User: The target is a dinitrogenase iron-molybdenum cofactor biosynthesis protein from Desulfobacterales: MKIAVTATGRDITSDLDPRFGRAEYFILVDADSMKYEVVENTQNLNLPQGAGIQAGKTIVENNADVLISGNCGPKAFKVLTSAGVKVVVGPRGRVIDAVEKYKNGELTVTDAANVDGHWV

The starting nanobody is: QVQLVESGGGLVQAGGSLRLSCAASGFLDDSAIFHWYRQAPGKEREWVAAIISPSDSTHYADSVKGRFTISRDNAKNTVYLQMNSLKPEDTAVYYCNVQQSGRSGKPDNYWGQGTQVTVSA

Folding the sequences together gives this model.
Amino acid sequence: MKIAVTATGRDITSDLDPRFGRAEYFILVDADSMKYEVVENTQNLNLPQGAGIQAGKTIVENNADVLISGNCGPKAFKVLTSAGVKVVVGPRGRVIDAVEKYKNGELTVTDAANVDGHWV
Amino acid sequence: QVQLVESGGGLVQAGGSLRLSCAASGFLDDSAIFHWYRQAPGKEREWVAAIISPSDSTHYADSVKGRFTISRDNAKNTVYLQMNSLKPEDTAVYYCNVQQSGRSGKPDNYWGQGTQVTVSA
């Protein structure tokens, strides 16, 4: 199972980025081994619109099963859920903490977007 | 820039115990993740256990839970795998791995050369 987390840095101890579409990085964590890969999202940071949709496509293209982010807009949420990606919004703290909480069943898969997609 | 040397492998009877060591030299990031992997003849390398700096959070494959314990000694930059209640199915070459932040924007991975563990029936 591959878990994608929005991050402000390049390693598993980085802070979770509350933004989805405009997060600087996605950390892709193997839930069993805790090995991770880094995907940069810098090309989407300056988009006037559609950052969430493009970030959603990036997550799907990297074969993530789960996305953990502080926020997720409605268009991004639709892209992700239509592709079978489970979405968890609202966690704060470090990437590793969020992954461990998800593995322990302490996080709930989210049924709806939690912010307007314009600014995420 | 990180070198890993495994030791402690050998021949042991089923039900026995071994402790593997992985001595690390070079620069280790504060957020390094240490792994043990193993590879049996004719099989793909499989993940066994992980310990994550600095929290020392530990993770195990289902096949070894309750029998194996991963630990580390920060002062010696050494990671251990205590293997109890060994089974013939645990026979493999055991590899140490470190994953840490790389300067290229992708994590660096370092591997040791491996140590053989053989468990006889």
């Amino acid at each position: 199972m591959k878990i994608a987390v929005t991050a402000t840095g390049r390693d598993i101890t980085s802070d979770l980025d509350p933004r989805f579409g405009r997060a600087e990085y996605f950390i892709l964590v193997d839930a069993d081994s805790m090995k991770y890969e880094v995907v940069e999202n810098t090309q989407n940071l300056n988009l006037p619109q559609g950052a969430g949709i493009q970030a959603g496509k990036t997550i799907v293209e990297n074969n993530a099963d789960v996305l953990i982010s502080g926020n997720c807009g409605p268009k991004a949420f639709k892209v992700l859920t239509s592709a079978g990606v489970k979405v968890v919004v609202g966690p704060r703290g470090r990437v590793i903490d969020a992954v461990e909480k998800y593995k322990n069943g302490e996080l709930t898969v989210t049924d709806a977007a939690n912010v307007d997609g314009h600014w995420v | 820039q990180v070198q890993l040397v495994e030791s402690g492998g050998g021949l042991v009877q089923a039900g026995g115990s071994l402790r593997l060591s992985c001595a690390a030299s070079g620069f280790l990031d504060d957020s390094a993740i240490f792994h043990w992997y193993r590879q049996a003849p004719g099989k793909e390398r499989e993940w066994v256990a992980a310990i994550i700096s600095p929290s020392d959070s530990t993770h195990y494959a289902d096949s070894v839970k309750g029998r194996f314990t991963i630990s580390r000694d920060n002062a010696k930059n050494t990671v251990y795998l205590q293997m109890n209640s060994l089974k013939p199915e645990d026979t493999a070459v055991y590899y140490c791995n470190v994953q840490q932040s790389g300067r290229s924007g992708k994590p660096d991975n370092y591997w040791g050369q491996g140590t053989q563990v053989t468990v006889s029936a």

Where do they meet?

Reply: All structures and binding outcomes here are computed predictions, not measurements. Numbering runs sequentially along each chain, without an antibody scheme.

The site spans target residues D32 to V38, the loop around D11, and a helix bearing I96, E100 and K103. Binder I33, Q99 and P107 gather around target Y36, while binder I52 lies against target M34 and I96. Binder S57 and H59 hydrogen-bond to target E100.

User: What does S101N/G105D do?

Reply: It is predicted to weaken binding, so the start remains the incumbent, the best design so far. Binder S101 originally hydrogen-bonds to target D11, and G105 grazes target R10 and V38. The variant cannot be placed reliably, leaving the cause open.

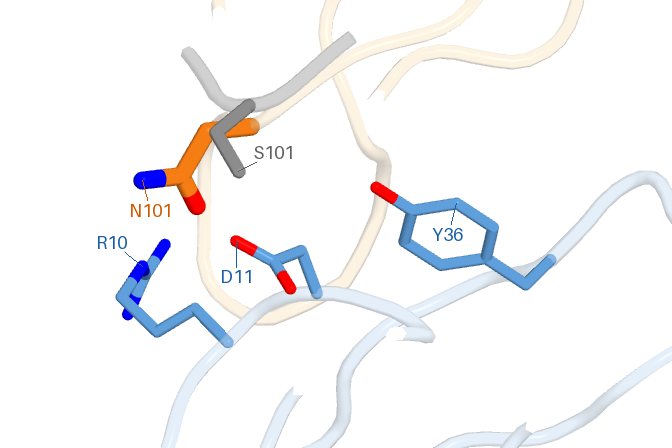
S101N with target R10, D11 and Y36, showing the old side chain in gray, the new in orange and target residues in blue. Each close-up shows one of several predicted models, with close polar atoms joined by dashes; some don't hold up in repeat predictions, and the text doesn't count them.

User: And I33V/S57L/H59R/N109S?

Reply: This design is far less likely to bind, by the model. No dependable pose emerges, but leucine cannot reproduce binder S57's hydrogen bond to target E100, and valine may cover target I12 and Y36 less fully.

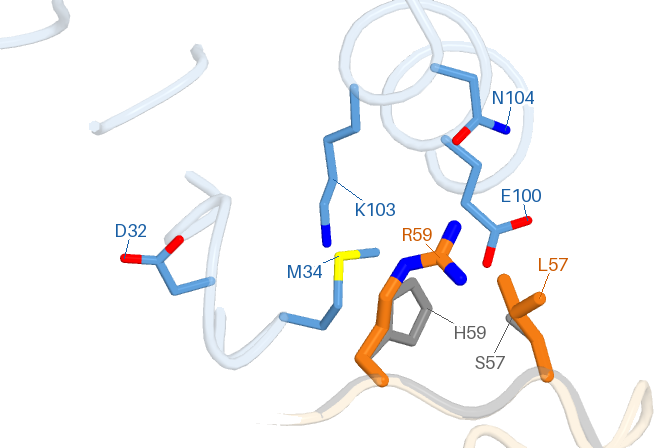
H59R and S57L, overlaid on the incumbent's pose, with target D32, M34, E100, K103 and N104.

User: How about A50D/S57R?

Reply: A much weaker binder is expected, and its placement is uncertain. Both mutations put charged groups where small residues face target S33 and E100, so crowding is plausible.

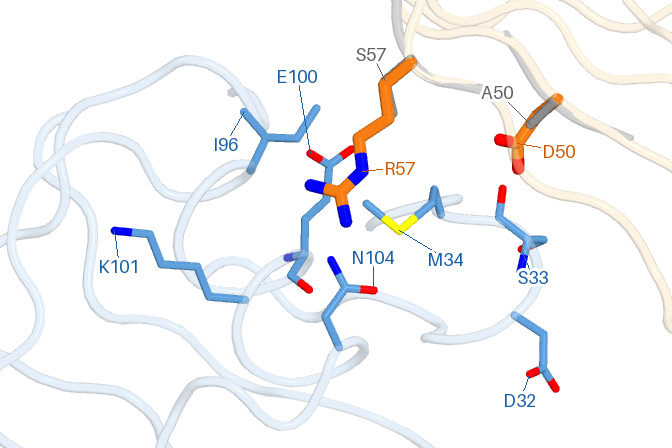
S57R and A50D, overlaid near target D32, S33, M34, I96 and E100.

User: What about S31Y/I52L/S101D/P107D?

Reply: Predicted binding falls sharply, with no trustworthy pose. Both binder serines that hydrogen-bond to target D11 are replaced, one by a potentially repelling acid. Aspartate also seems a poor substitute for proline against target Y36 and V38.

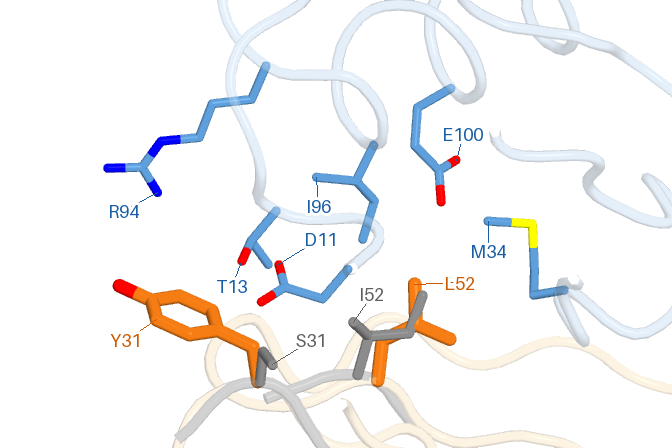
I52L and S31Y with target D11, T13, M34 and I96.

User: How does S31N/I33N/H35K/S57V fare?

Reply: The model makes it far less likely to bind and leaves its position unresolved. Asparagine may sacrifice binder I33's hydrophobic packing against target I12 and Y36, while the new lysine could repel target K35.

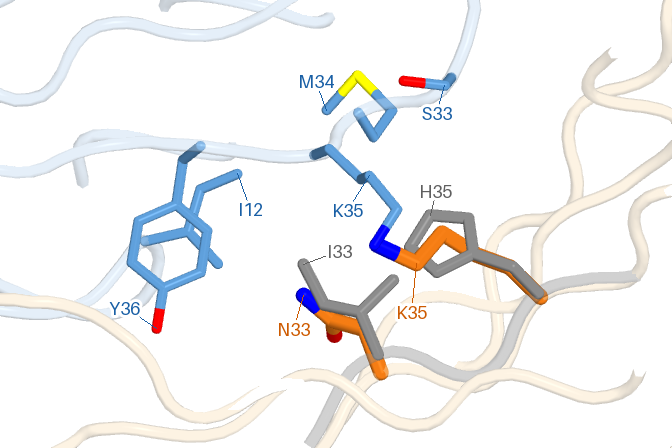
H35K and I33N, overlaid near target I12, S33, K35 and Y36.

User: And S57A/P107L?

Reply: The pair is predicted to weaken binding greatly. Alanine lacks the hydroxyl that bonds to target E100, and leucine replaces the rigid ring resting on target Y36 and V38. Without a reliable pose, either could be responsible.

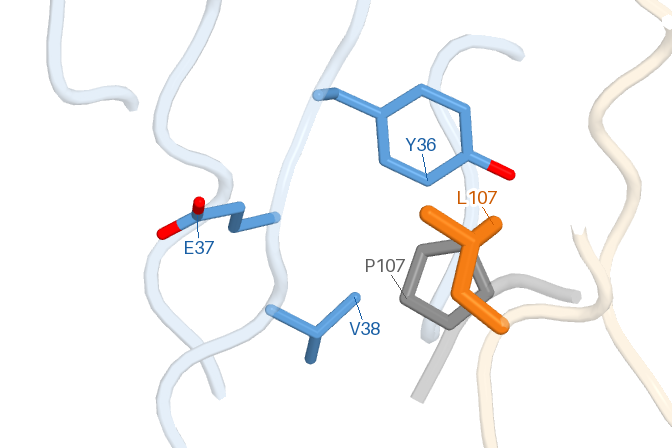
P107L, overlaid near target Y36, E37 and V38.

User: What happens with S55T/R103P?

Reply: It is expected to be a stronger binder and becomes the incumbent. Neither original residue touches the target consistently. Binder T55 now brushes target R94, and binder S31 gains packing against target D11. Binder P103 makes no lasting contact but might stiffen CDR3; the contacts alone explain little.

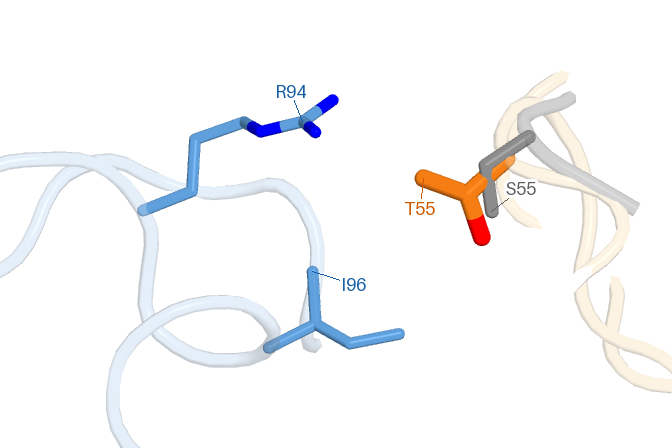
S55T with target R94 and I96.

User: How about I52L/S57R/S101N/G105R?

Reply: Binding is predicted to be much weaker, and the pose is unclear. Binder I52 sits against target I12, M34 and I96, a hydrophobic patch that leucine's different branching may fit poorly. The serines bonding to target E100 and D11 change too.

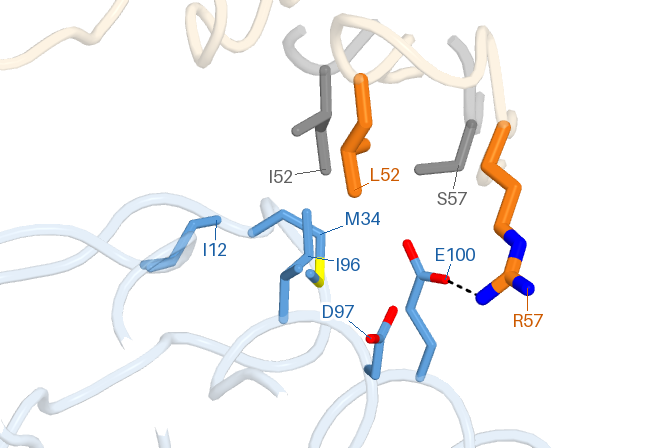
I52L and S57R with target I12, M34, I96, D97 and E100.

User: And I52E/S57I?

Reply: This one is far less likely to bind, by the model, which finds no convincing placement. Burying glutamate in that hydrophobic patch is probably costly, and isoleucine's side chain cannot hydrogen-bond to target E100.

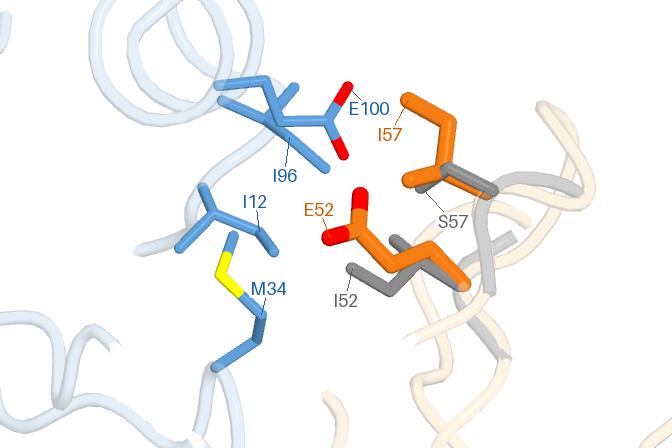
I52E and S57I, overlaid near target I12, M34, I96 and E100.

User: What does S31D/N97T/G105L do?

Reply: It is predicted to weaken binding. Binder L105 adds packing against target R10, Y25 and V38, but binder T97 loses a glancing contact with target K35. Binder D31 puts negative charge beside target D11, a plausible penalty even though a similar repulsion from binder D29 disappears.

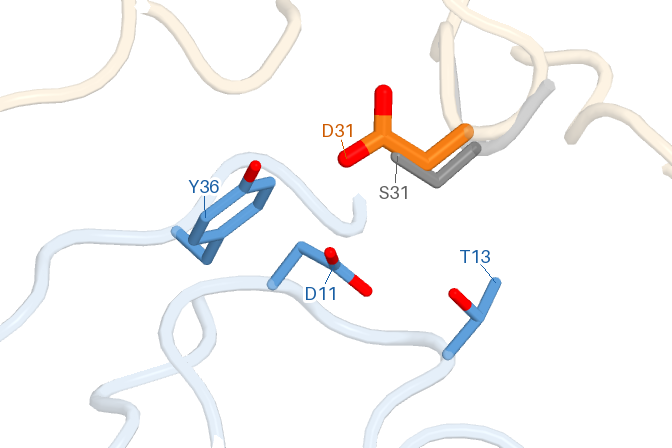
S31D with target D11, T13 and Y36.

User: What about A50T/P54V/S104T/G105P?

Reply: It is predicted to strengthen binding, and all four mutations carry forward. Marginal contacts fill out: binder T50 hydrogen-bonds to target S33's backbone, V54 meets target T13, and P105 rests against target R10 and E40. Binder T104 skims target R10, which also bonds to binder P103's backbone. This closer fit apparently outweighs losses that include binder N109's hydrogen bond to target K35.

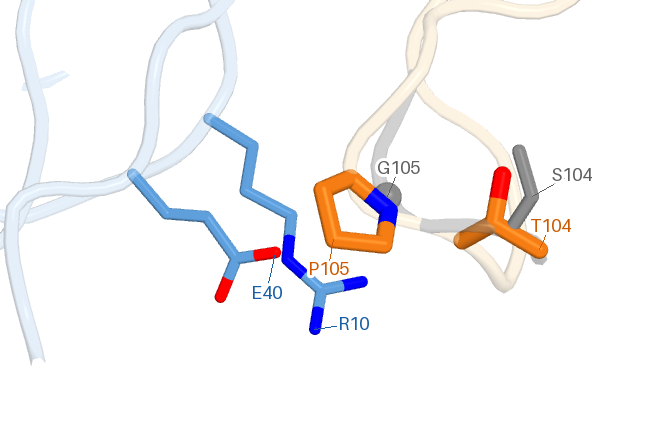
G105P and S104T with target R10 and E40.

User: How does D30L/T50L/S57D fare?

Reply: A far weaker binder is expected. Binder L50 trades the bond to target S33 for packing against target M34, and L30 loses a faint touch on target T13. Binder D57 forms a salt bridge with target R94 in place of the bond to target E100. Binder I33 also leaves target Y36, suggesting the interface shifts unfavorably.

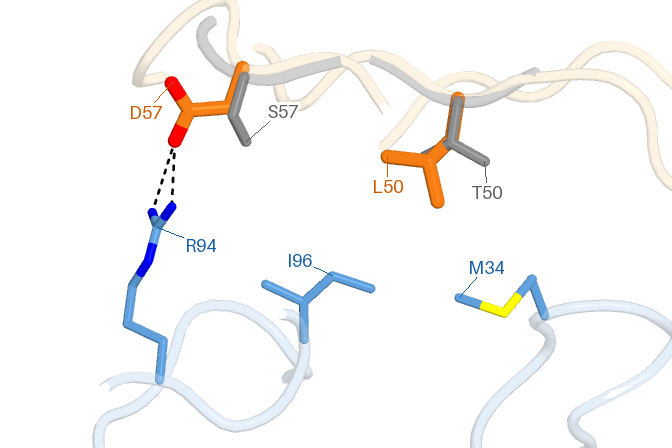
T50L and S57D with target M34, R94 and I96, the incumbent overlaid on the new pose.

User: And P105V/N109D?

Reply: This design is more likely to bind, by the model, and takes over as incumbent. Binder D109 turns a slight contact with target K35 into a salt bridge. Binder V105 keeps the packing on target R10 and E40 and adds V38, while binder T104's backbone bonds to target R10. Both charge pairing and packing may contribute.

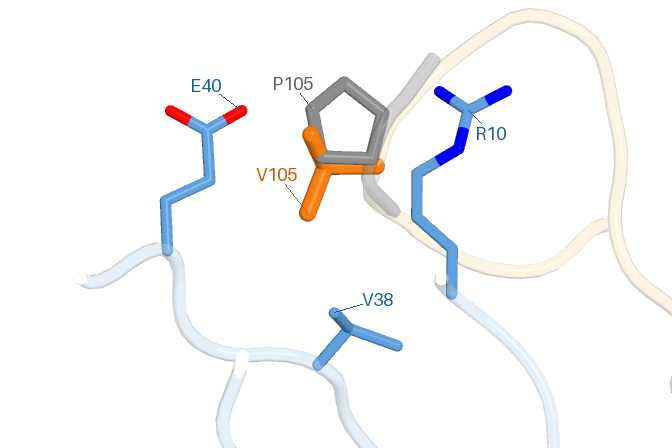
P105V with target R10, V38 and E40.

User: What happens with H59R/N97Y/S101P/P107K?

Reply: Predicted binding drops steeply. Binder R59 gains a salt bridge with target E100 but sits near positive target K103, the histidine's former hydrogen-bond partner. Binder Y97 and P101 touch target K35 and D11 without the earlier hydrogen bonds, and K107 leaves target Y36 and V38. Binder S57 and D109 lose their polar links too, probably more than one new bridge can repay.

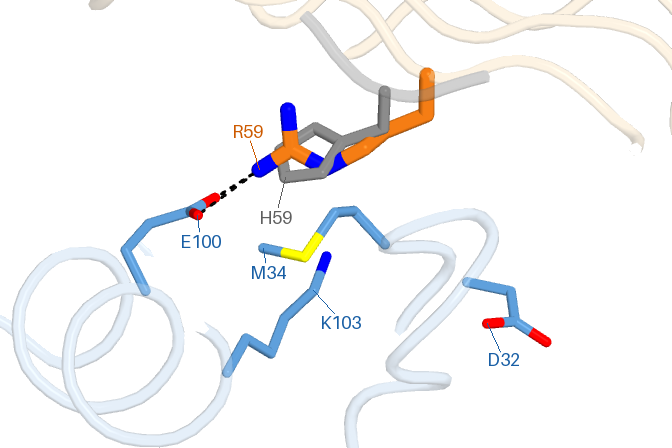
H59R with target D32, M34, E100 and K103.

User: How about D29L/T55A/S101A?

Reply: It is expected to be a stronger binder and replaces the incumbent. Binder A101 gives up serine's hydrogen bond to target D11 but bonds through its backbone to target Y36. Binder L29 only grazes target D11, and A55 touches target I96 more lightly than threonine. Binder S31, V54 and H59 gain hydrogen bonds to target D11, R94 and E100, respectively, so smaller side chains may let the loops settle.

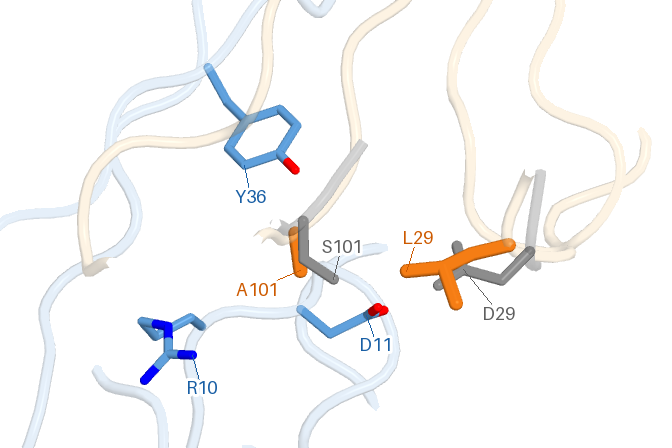
S101A and D29L with target R10, D11 and Y36.

User: What does S31N/G102Y do?

Reply: It is predicted to weaken binding substantially. Binder N31 keeps the bond to target D11, but Y102 loses glycine's backbone bond to target R10. Binder H35 and V54 also lose bonds to target S33 and R94. Tyrosine may disturb a loop shape that glycine permits, though its effect is not isolated.

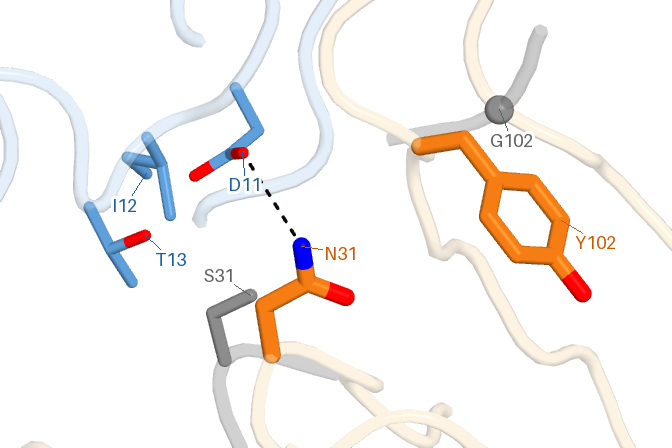
S31N and G102Y with target D11, I12 and T13.

User: And T50L/I52L/Q99L/A101R?

Reply: By the model, it is much less likely to bind and has no settled pose. Leucine side chains cannot replace the hydrogen bonds from binder T50 and Q99 to the target backbone at S33 and Y36, and arginine may crowd binder position 101.

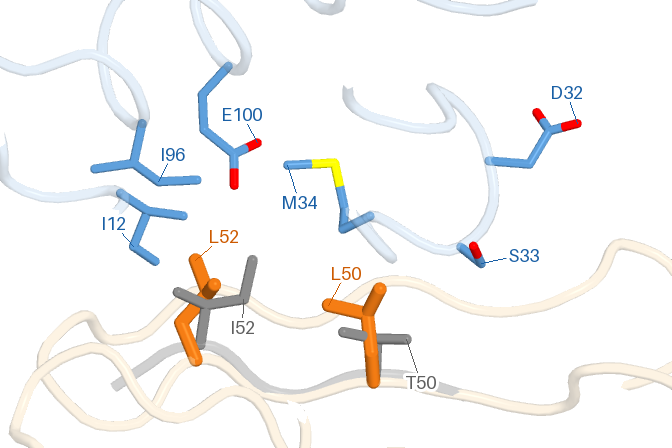
I52L and T50L, overlaid near target I12, S33, M34 and I96.

User: Which design is best overall?

Reply: The incumbent, carrying D29L/A50T/P54V/S55A/S101A/R103P/S104T/G105V/N109D, is predicted to bind far more strongly than the start: QVQLVESGGGLVQAGGSLRLSCAASGFLLDSAIFHWYRQAPGKEREWVATIISVADSTHYADSVKGRFTISRDNAKNTVYLQMNSLKPEDTAVYYCNVQQAGPTVKPDDYWGQGTQVTVSA

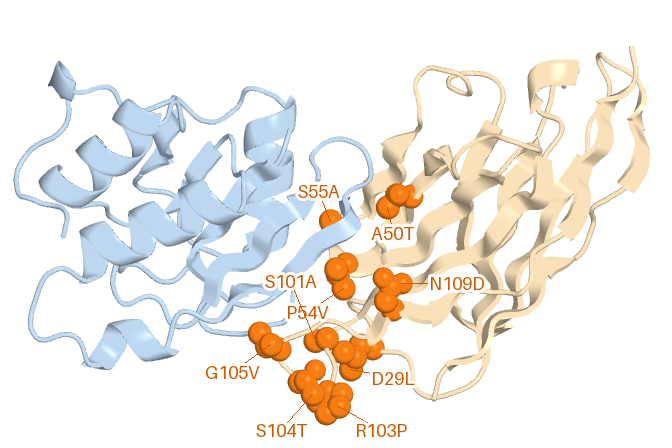
The whole complex, with the target pale blue, the binder pale orange and side chains changed from the start as orange spheres.

User: What does this target want from a binder?

Reply: The predictions favor nonpolar packing surrounded by well-placed polar groups. Binder I33 and I52 cover target I12, Y36, M34 and I96, while binder V105 and P107 meet target V38, and framework W47 rests on target D32 and S33.

Binder H35, T50 and Q99 supply side chains that hydrogen-bond to the target backbone. Binder S31, S57 and H59 offer compact polar partners for target D11, E100 and K103, and an acid at binder 109 complements target K35. In CDR3, small A101 and G102 allow backbone bonds to target Y36 and R10.

The predictions disfavor designs that replace binder I52, S57 or P107, put an acid beside target D11, or add bulk at binder 101 or 102. Even a new salt bridge does not rescue designs that lose several established contacts. Because every design changes multiple residues, each single-position preference remains an inference.